# Nanobody substitutions against a DUF2442 domain-containing protein

Target, a DUF2442 domain-containing protein from Phormidesmis: MLATKPITTLIESVSYEAKGRCFEISLDNGSKLLVPVDLLVMELWEDGQLKAVPRPTDAQLSTVQVWSGGRSIDIDCIKQNFGLEQLLRAVAS

Starting nanobody (VHH): QVQLQESGGGLVQTGGSLRLSCKASGRTSDVDIMAWSRQAPGKQREFVASILLSDGSPYYSGSVKGRFTVSRDNAKETVYLQMNDLKPEDSAVYYCAAEGYWDTPDTLRYRIYWGRGTQVTVSS

The predicted pose of the binder on its target:
């Protein structure tokens, strides 16, 4: 039953690559994922309203870190977080 | 639509212990992970520990591994952070988070709901 098996692949590391404006993500199964920042939808909720996120700078994006035990990446200074399944869907589209 | 209520922060001596609690309420059925993070003044928010609600699998940052234990009580929708052998560098505001995916007709979004935070101060 595939529907009962949890996702077991985790993010091992992440870095921001400014030349391509992308995140390079290494997975614990040995795979790498290259995610262009422009494929990611960035949202900010304030007071029950969706607000636009200004285009992040290279300096802001370079603070990216692995989050939730490898299940997501986080950029605290712009209040953005992206889950691994979300990242995978972004590049597969 | 998830509310988080943290408790248990305070002042403690180096080497001491504290136990933080976080109760989740509201639309908790979509929450996959409960987590703890912390932020000291002038520093970036730092991941501390998380627990997968489906099976109780914990994960710890290297700075707290072996000293902190995350646990859950699913019946009470509560997670705990037991902090032992506390050091001055553990002083921070500790935030509880509830994390998970939600579906929209077109896209998948990973959401984090944050608590208000509770202050932990470790004196030498």
């Amino acid at each position: 039953m595939l529907a009962t098996k949890p996702i077991t692949t985790l993010i091992e590391s992440v870095s921001y690559e400014a030349k391509g404006r992308c995140f390079e993500i290494s997975l614990d199964n040995g795979s790498k994922l290259l995610v262009p920042v422009d494929l990611l939808v960035m949202e900010l909720w304030e007071d029950g309203q969706l607000k636009a996120v200004p285009r992040p700078t290279d300096a802001q994006l370079s603070t990216v870190q692995v989050w939730s035990g490898g299940r997501s990446i986080d950029i605290d200074c712009i209040k953005q977080n992206f889950g691994l399944e979300q990242l995978l869907r972004a590049v597969a589209s | 639509q998830v509310q988080l209520q943290e408790s248990g922060g305070g002042l403690v001596q180096t080497g001491g212990s504290l136990r933080l609690s976080c109760k989740a309420s509201g639309r908790t059925s979509d929450v996959d992970i409960m987590a703890w993070s912390r932020q000291a003044p002038g520093k970036q928010r730092e991941f501390v520990a998380s627990i997968l609600l489906s099976d109780g699998s914990p994960y710890y940052s290297g700075s707290v591994k072996g000293r902190f234990t995350v646990s859950r009580d699913n019946a009470k929708e509560t997670v705990y952070l037991q902090m032992n052998d506390l050091k001055p560098e553990d002083s921070a505001v500790y935030y509880c988070a509830a994390e998970g995916y939600w579906d929209t007709p077109d896209t998948l979004r990973y959401r984090i709901y944050w608590g208000r935070g509770t202050q932990v101060t470790v004196s030498s």

Residues are numbered sequentially along each chain, not by an antibody scheme. All structures and binding effects here are computed, not measured.

The site includes the target's strand residues Q65, W67, R71, S72 and Q80 to G83, helical residues T63, L84 to Q86 and R89, and loop residues V41, E43, W45, S68 and G69. The binder's framework lies against target W67, CDR1 and CDR2 meet R71 and G69, and CDR3 reaches from S68 to the helix bearing E85. The starting nanobody is the first working design.

## Step 1: D106G and L108W

In the binder's CDR3, D106 has no stable contact, while L108 rests against the target's E85 and R89. With these substitutions, the predicted association improves, and the variant becomes the working design.

W108 also reaches target Q86, and G106 grazes W45. Binder P105 now meets W45 and T107 hydrogen-bonds to E43, while R109 trades its E43 salt bridge for a bond to the N81 backbone. The indole may cover more helix and glycine may let the loop settle, but their contributions cannot be separated.

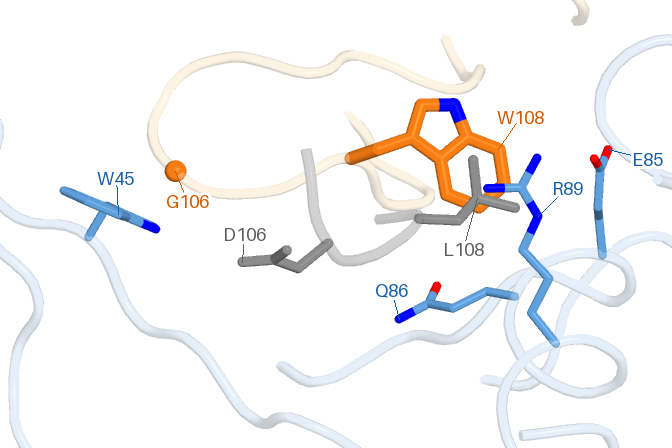
L108W and D106G near target W45, E85, Q86 and R89, with old side chains gray, new ones orange and target residues blue. Dashes in these pictures mark polar contacts in a single prediction; a bond that most other predictions lack is treated as absent in the text.

## Step 2: S50K and Y101R

Binder S50, in CDR2, skims target S68 and G69. Y101, in CDR3, lies against target E85 and hydrogen-bonds to its backbone. Binding of this variant is expected to fall sharply, so the working design stays.

No reliable complex emerges. Arginine might seem suited to a glutamate, but it may not reproduce the tyrosine's fit, and lysine could crowd the target loop.

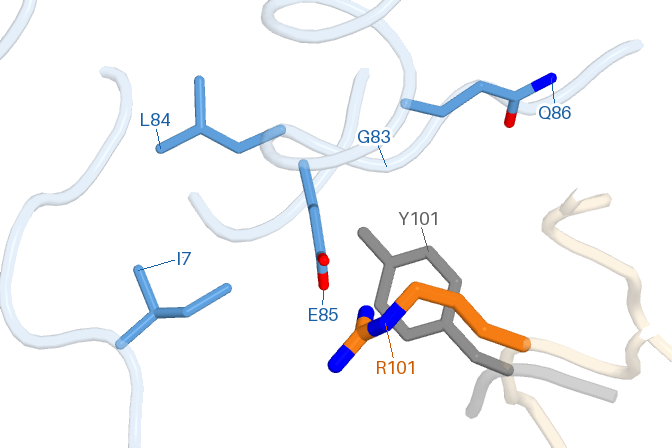
Y101R with target G83, L84, E85 and Q86.

## Step 3: Y59W and T107S

The binder's CDR2 residue Y59 covers target G69, and T107 hydrogen-bonds to target E43. Introducing these substitutions increases predicted affinity, and both are carried forward.

W59 and S107 keep the same partners, so the contacts do not explain the gain. A broader ring may lie better over glycine, which leaves the backbone exposed, while serine retains a hydroxyl for E43.

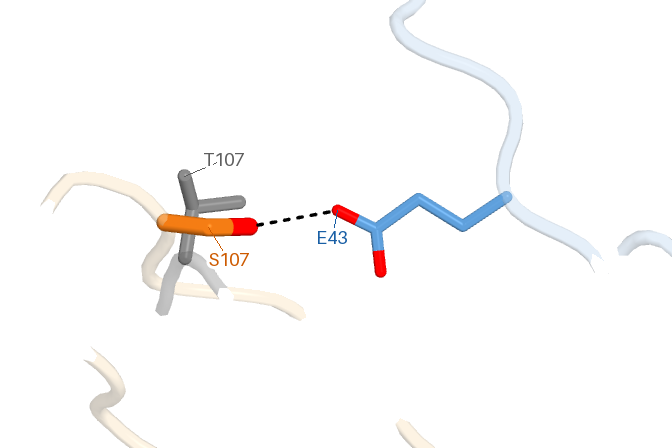
T107S beside target E43.

## Step 4: W108H and R109L

Binder W108 spans target E85, Q86 and R89. R109 touches target E43 and hydrogen-bonds to the V41 and N81 backbones. Should the binder carry this pair, its affinity is predicted to fall, and the pair is dropped.

H108 hydrogen-bonds to E85 but loses Q86, which L109 only brushes. Leucine's side chain cannot donate hydrogen bonds, and binder S107 also releases E43. The new bond apparently fails to offset these losses.

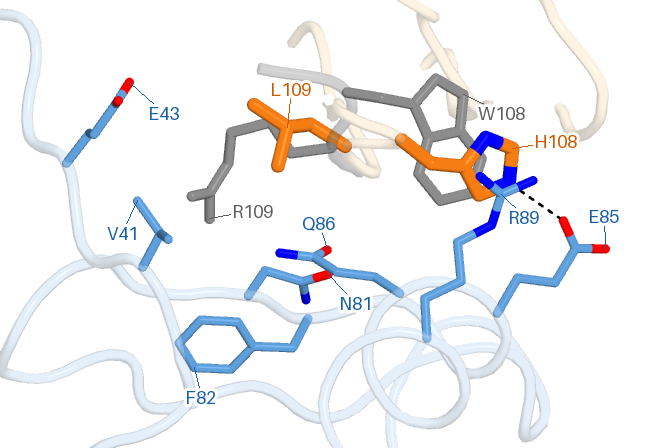
R109L and W108H with target V41, E43, N81, E85, Q86 and R89.

## Step 5: Y101R and I112Y

Binder Y101 contacts target G83 and E85 and hydrogen-bonds to the L84 and E85 backbones. I112, late in CDR3, leans on target N81. With these substitutions, the modelled association deteriorates greatly, and neither is kept.

Y112 still meets N81, but R101 finds no lasting partner and the binder shifts. Binder R109 exchanges its backbone bonds for a salt bridge to target E43. Losing the tyrosine's hold on the helix may explain the shift, though added bulk at 112 could contribute.

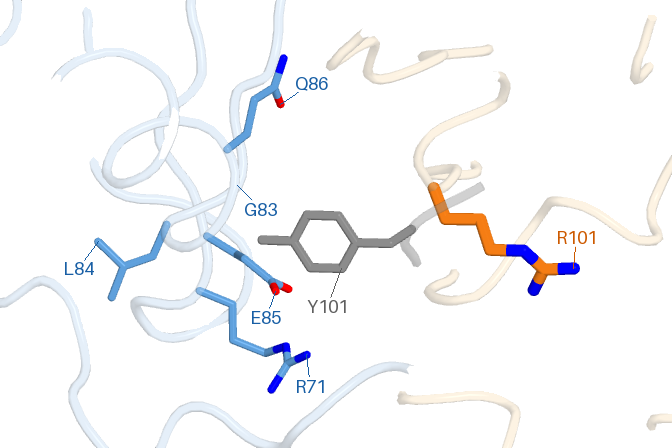
Y101R with target R71, G83, L84, E85 and Q86.

## Step 6: S50D and Y101F

Binder S50 lightly touches target S68, and Y101 bonds to the backbone of target L84 and E85. Binding is expected to drop far below that of the working design, which stands.

The binder cannot be placed with confidence. Phenylalanine keeps the ring without the hydroxyl, suggesting that the hydrogen bonds matter, but a partly buried aspartate at 50 could be equally responsible.

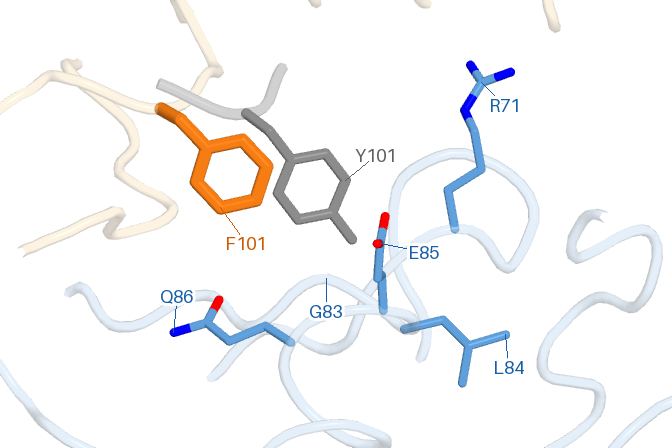
Y101F near target G83, L84, E85 and Q86.

## Step 7: E99D and R109A

In the binder's CDR3, E99 hydrogen-bonds to target S68, and R109 to the backbones of target V41 and N81. Introducing this pair greatly decreases predicted affinity, and it is discarded.

The modelled arrangement is uncertain. Aspartate keeps the charge but may be too short for S68, while alanine removes the group that links the V41 and N81 segments.

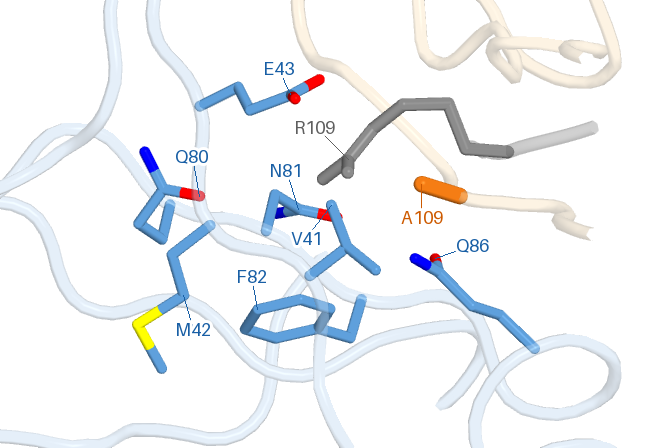
R109A with target V41, E43, N81 and their neighbours.

## Step 8: Y101D and I112L

Binder Y101 sits against the start of the target's L84 helix, and I112 against N81. Should the binder carry these substitutions, its affinity is expected to fall steeply, so neither is adopted.

There is no dependable pose to inspect. Aspartate lacks tyrosine's reach and would bring negative charge near target E85. That seems the likelier cause, although leucine's different branching is not tested alone.

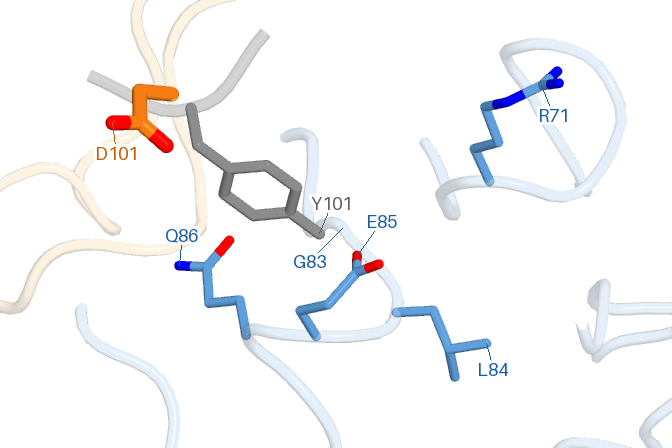
Y101D near target G83, L84, E85 and Q86.

## Step 9: W108R and Y110R

Binder W108 covers the target helix. Y110, also in CDR3, lies against target S68, S72 and G83, hydrogen-bonds to S68 and bonds through its own backbone to Q86. With both replaced, the predicted association weakens severely, and the working design is unchanged.

No trustworthy binding mode remains. Flexible, charged chains probably substitute poorly for rings over this surface, and R108 could be repelled by target R89.

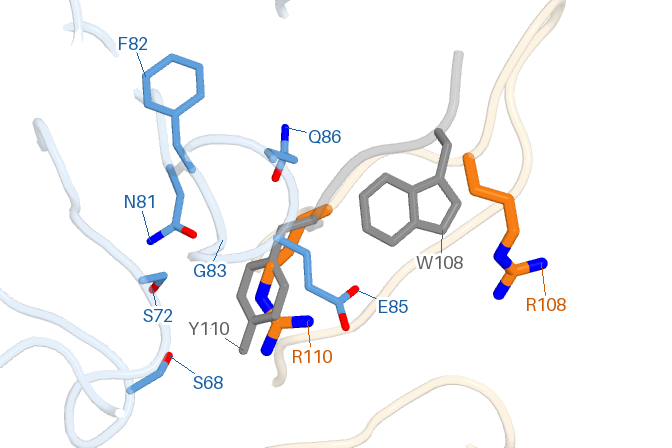
Y110R and W108R with target S68, S72, G83, E85 and Q86.

## Step 10: D30G and T104D

Neither binder D30, in CDR1, nor T104, in CDR3, has a consistent target contact. Binding of this variant is expected to increase, and it becomes the working design.

The new residues are likewise out of contact, and binder Y101 loses target G83 and L84 while keeping E85. The contacts do not account for the improvement, which might reflect loop shape or charge distribution.

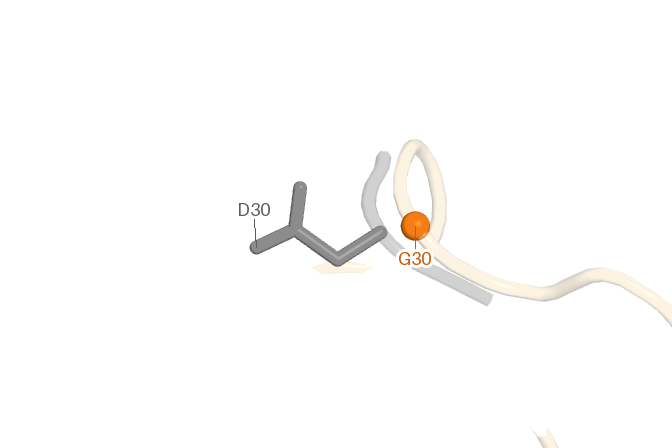
D30G, with no target residue close enough to be drawn.

## Step 11: P105G and R109Y

The binder's CDR3 proline P105 rests on target W45, and R109 bonds to the V41 and N81 backbones. Introducing these substitutions markedly decreases computed affinity, and both are set aside.

The complex is not reliably defined. Glycine gives up proline's rigidity and its ring against the indole, while tyrosine is unlikely to match arginine's hydrogen bonding.

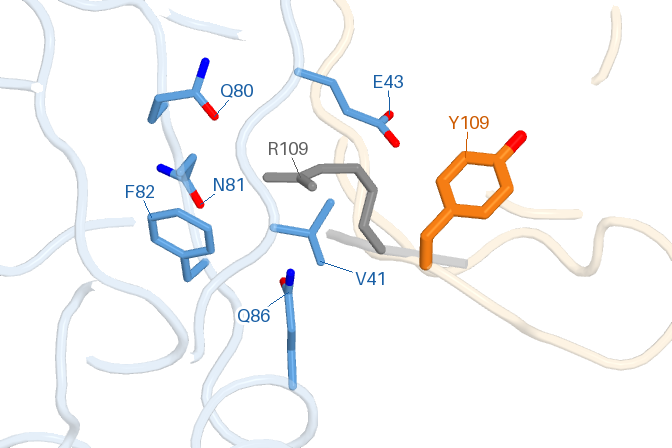
R109Y with target V41, E43, N81 and their neighbours.

## Step 12: L52F and I112V

Binder L52, in CDR2, is only marginally in contact with target R71, and I112 meets N81. Should the binder carry this pair, its affinity is predicted to fall a long way, so the working design remains.

F52 still just grazes R71, and V112 keeps N81. Binder Y110 gains N81, but both it and I33 lose their packing against target S68, and S107 loses its backbone bond to E43. These modest changes only partly explain so large a decline.

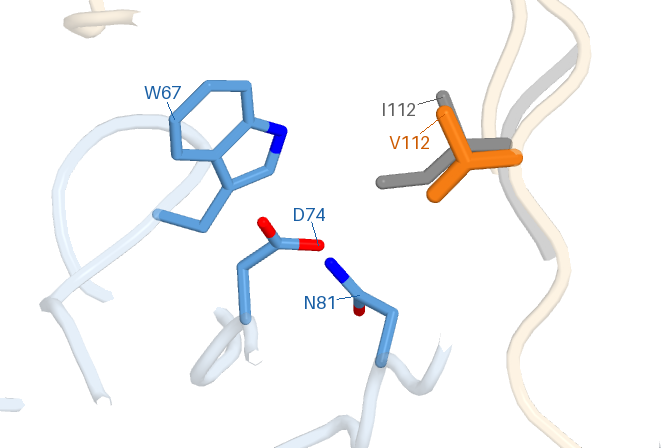
I112V with target W67, D74 and N81.

## Step 13: I33Y and S107T

Binder I33, in CDR1, touches target S68 and R71. S107 bonds to target E43 through side chain and backbone. With these substitutions, the modelled association worsens considerably, and the variant is dropped.

Y33 gains a hydrogen bond to R71, but it and binder Y110 lose their packing against S68. T107 preserves the E43 bonds and was present in earlier working designs, so bulk at 33 is the likelier, though unproven, cause.

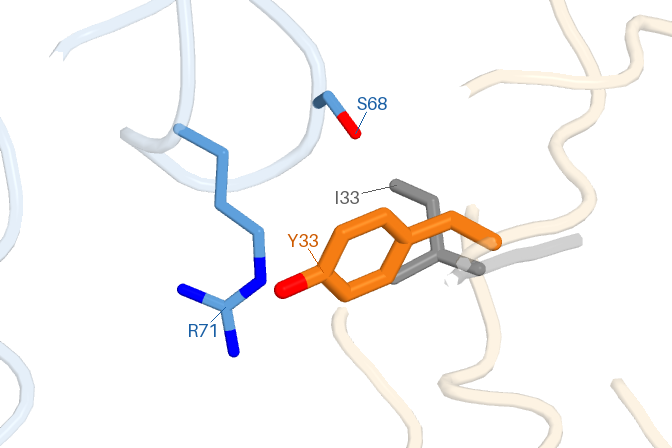
I33Y between target S68 and R71.

## Step 14: E99W and W108N

Binder E99 bonds to target S68, while W108 lies along E85, Q86 and R89. Binding of this variant is expected to decrease strongly, and it is not retained.

Its placement is uncertain. Tryptophan at 99 replaces a hydrogen-bond acceptor with bulk that may not fit, and asparagine at 108 offers the helix little surface.

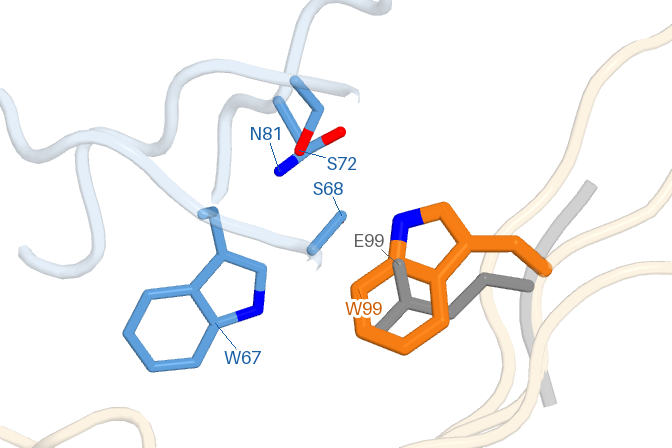
E99W, laid onto the working design's pose, with target W67, S68, S72 and N81.

## Step 15: I33D and I112S

These binder isoleucines supply nonpolar contact, I33 to target S68 and R71 and I112 to N81. Introducing the polar pair lowers predicted affinity substantially, so both isoleucines stay.

No convincing complex forms in the prediction. Aspartate could in principle pair with R71, but any such attraction seems insufficient to replace the lost packing.

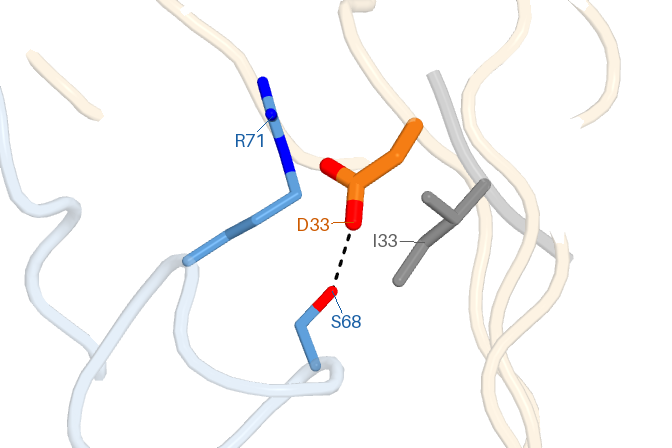
I33D beside target S68 and R71.

## Step 16: E99G and R109G

Binder E99 bonds to target S68, and R109 to the V41 and N81 backbones. Should both become glycine, affinity is expected to fall heavily, and the working design is kept.

The pose is unresolved. Removing both side chains takes away their hydrogen bonds and probably loosens CDR3.

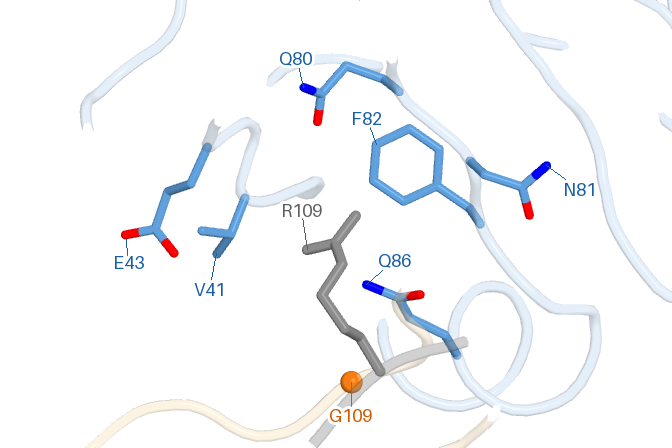
R109G with target V41, E43, N81 and their neighbours.

## Step 17: S107N and W108S

Binder S107 holds target E43, and W108 covers E85, Q86 and R89. With these substitutions, the predicted association deteriorates sharply, and neither goes forward.

N107 has no stable partner, and S108 only skims R89. Binder P105 leaves target W45, while I33 and Y110 lose packing against S68. Weakening adjacent anchors appears to unsettle the wider interface.

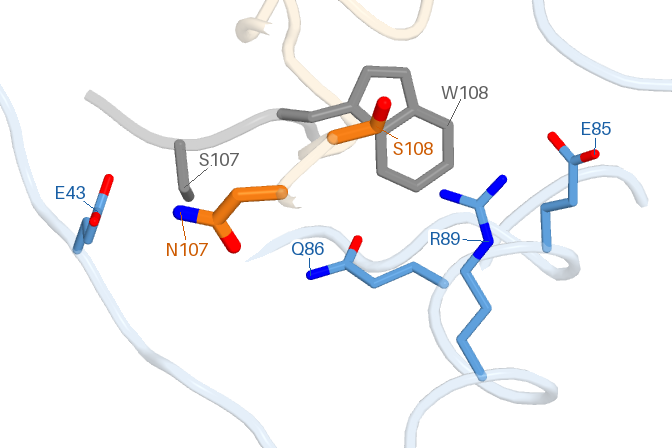
W108S and S107N with target E43, E85, Q86 and R89.

## Step 18: L52F and W59F

In the binder's CDR2, L52 brushes target R71 and W59 covers G69. Binding of this variant is expected to fall well short of the working design, which is retained.

F52 contacts R71 more fully, but F59 meets target L10 instead of G69. Binder F47 also loses G69, W108 loses Q86, and Y110 loses packing against S68. L52F accompanies a large decline here and in step 12, hinting that its ring disturbs the fit, though it is never tested alone.

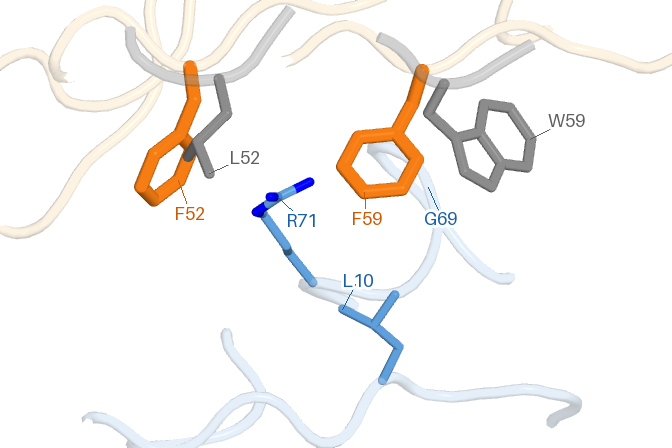
W59F and L52F with target L10, G69 and R71.

## The final design

The best design is the one from step 10, carrying D30G, Y59W, T104D, D106G, T107S and L108W. It is predicted to bind far better than the start, with a confidently modelled interface.

Final sequence: QVQLQESGGGLVQTGGSLRLSCKASGRTSGVDIMAWSRQAPGKQREFVASILLSDGSPWYSGSVKGRFTVSRDNAKETVYLQMNDLKPEDSAVYYCAAEGYWDDPGSWRYRIYWGRGTQVTVSS

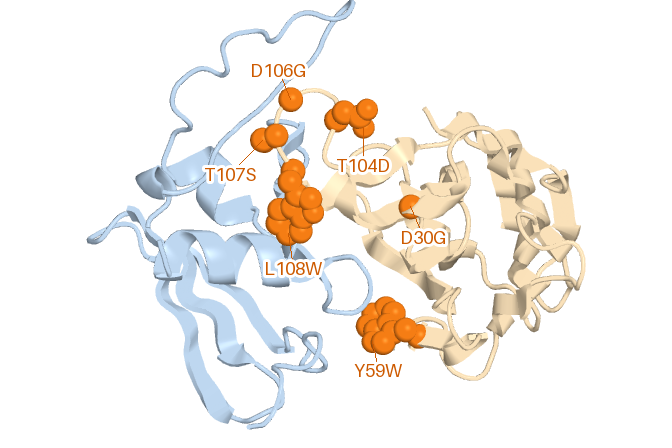
The final complex, with the target pale blue, the binder pale orange and side chains that differ from the start as orange spheres.

## What the target wants

Because the substitutions come in pairs, preferences at single positions are inferences. The predictions favor broad aromatic side chains in CDR3: Y101, able to bond to the target's E85 backbone, W108 across E85, Q86 and R89, and Y110 over S68, S72 and G83. They also favor precise polar contacts, with binder E99 reaching target S68, a small hydroxyl at 107 for E43, and R109 bonding to the V41 and N81 backbones.

Around these, the favored binder keeps compact nonpolar I33, L52 and I112, a small S50, P105 against target W45, and tryptophan at 59 over G69. Framework S37, R45, F47 and W114 surround target W67 in the final model, although none is varied.

The predictions argue against replacing the CDR3 rings with charged or small residues, shortening E99, removing R109, or adding bulk at 33, 50 or 52. An extra hydrogen bond or a nominally complementary charge appears to be a poor trade for packing that already fits.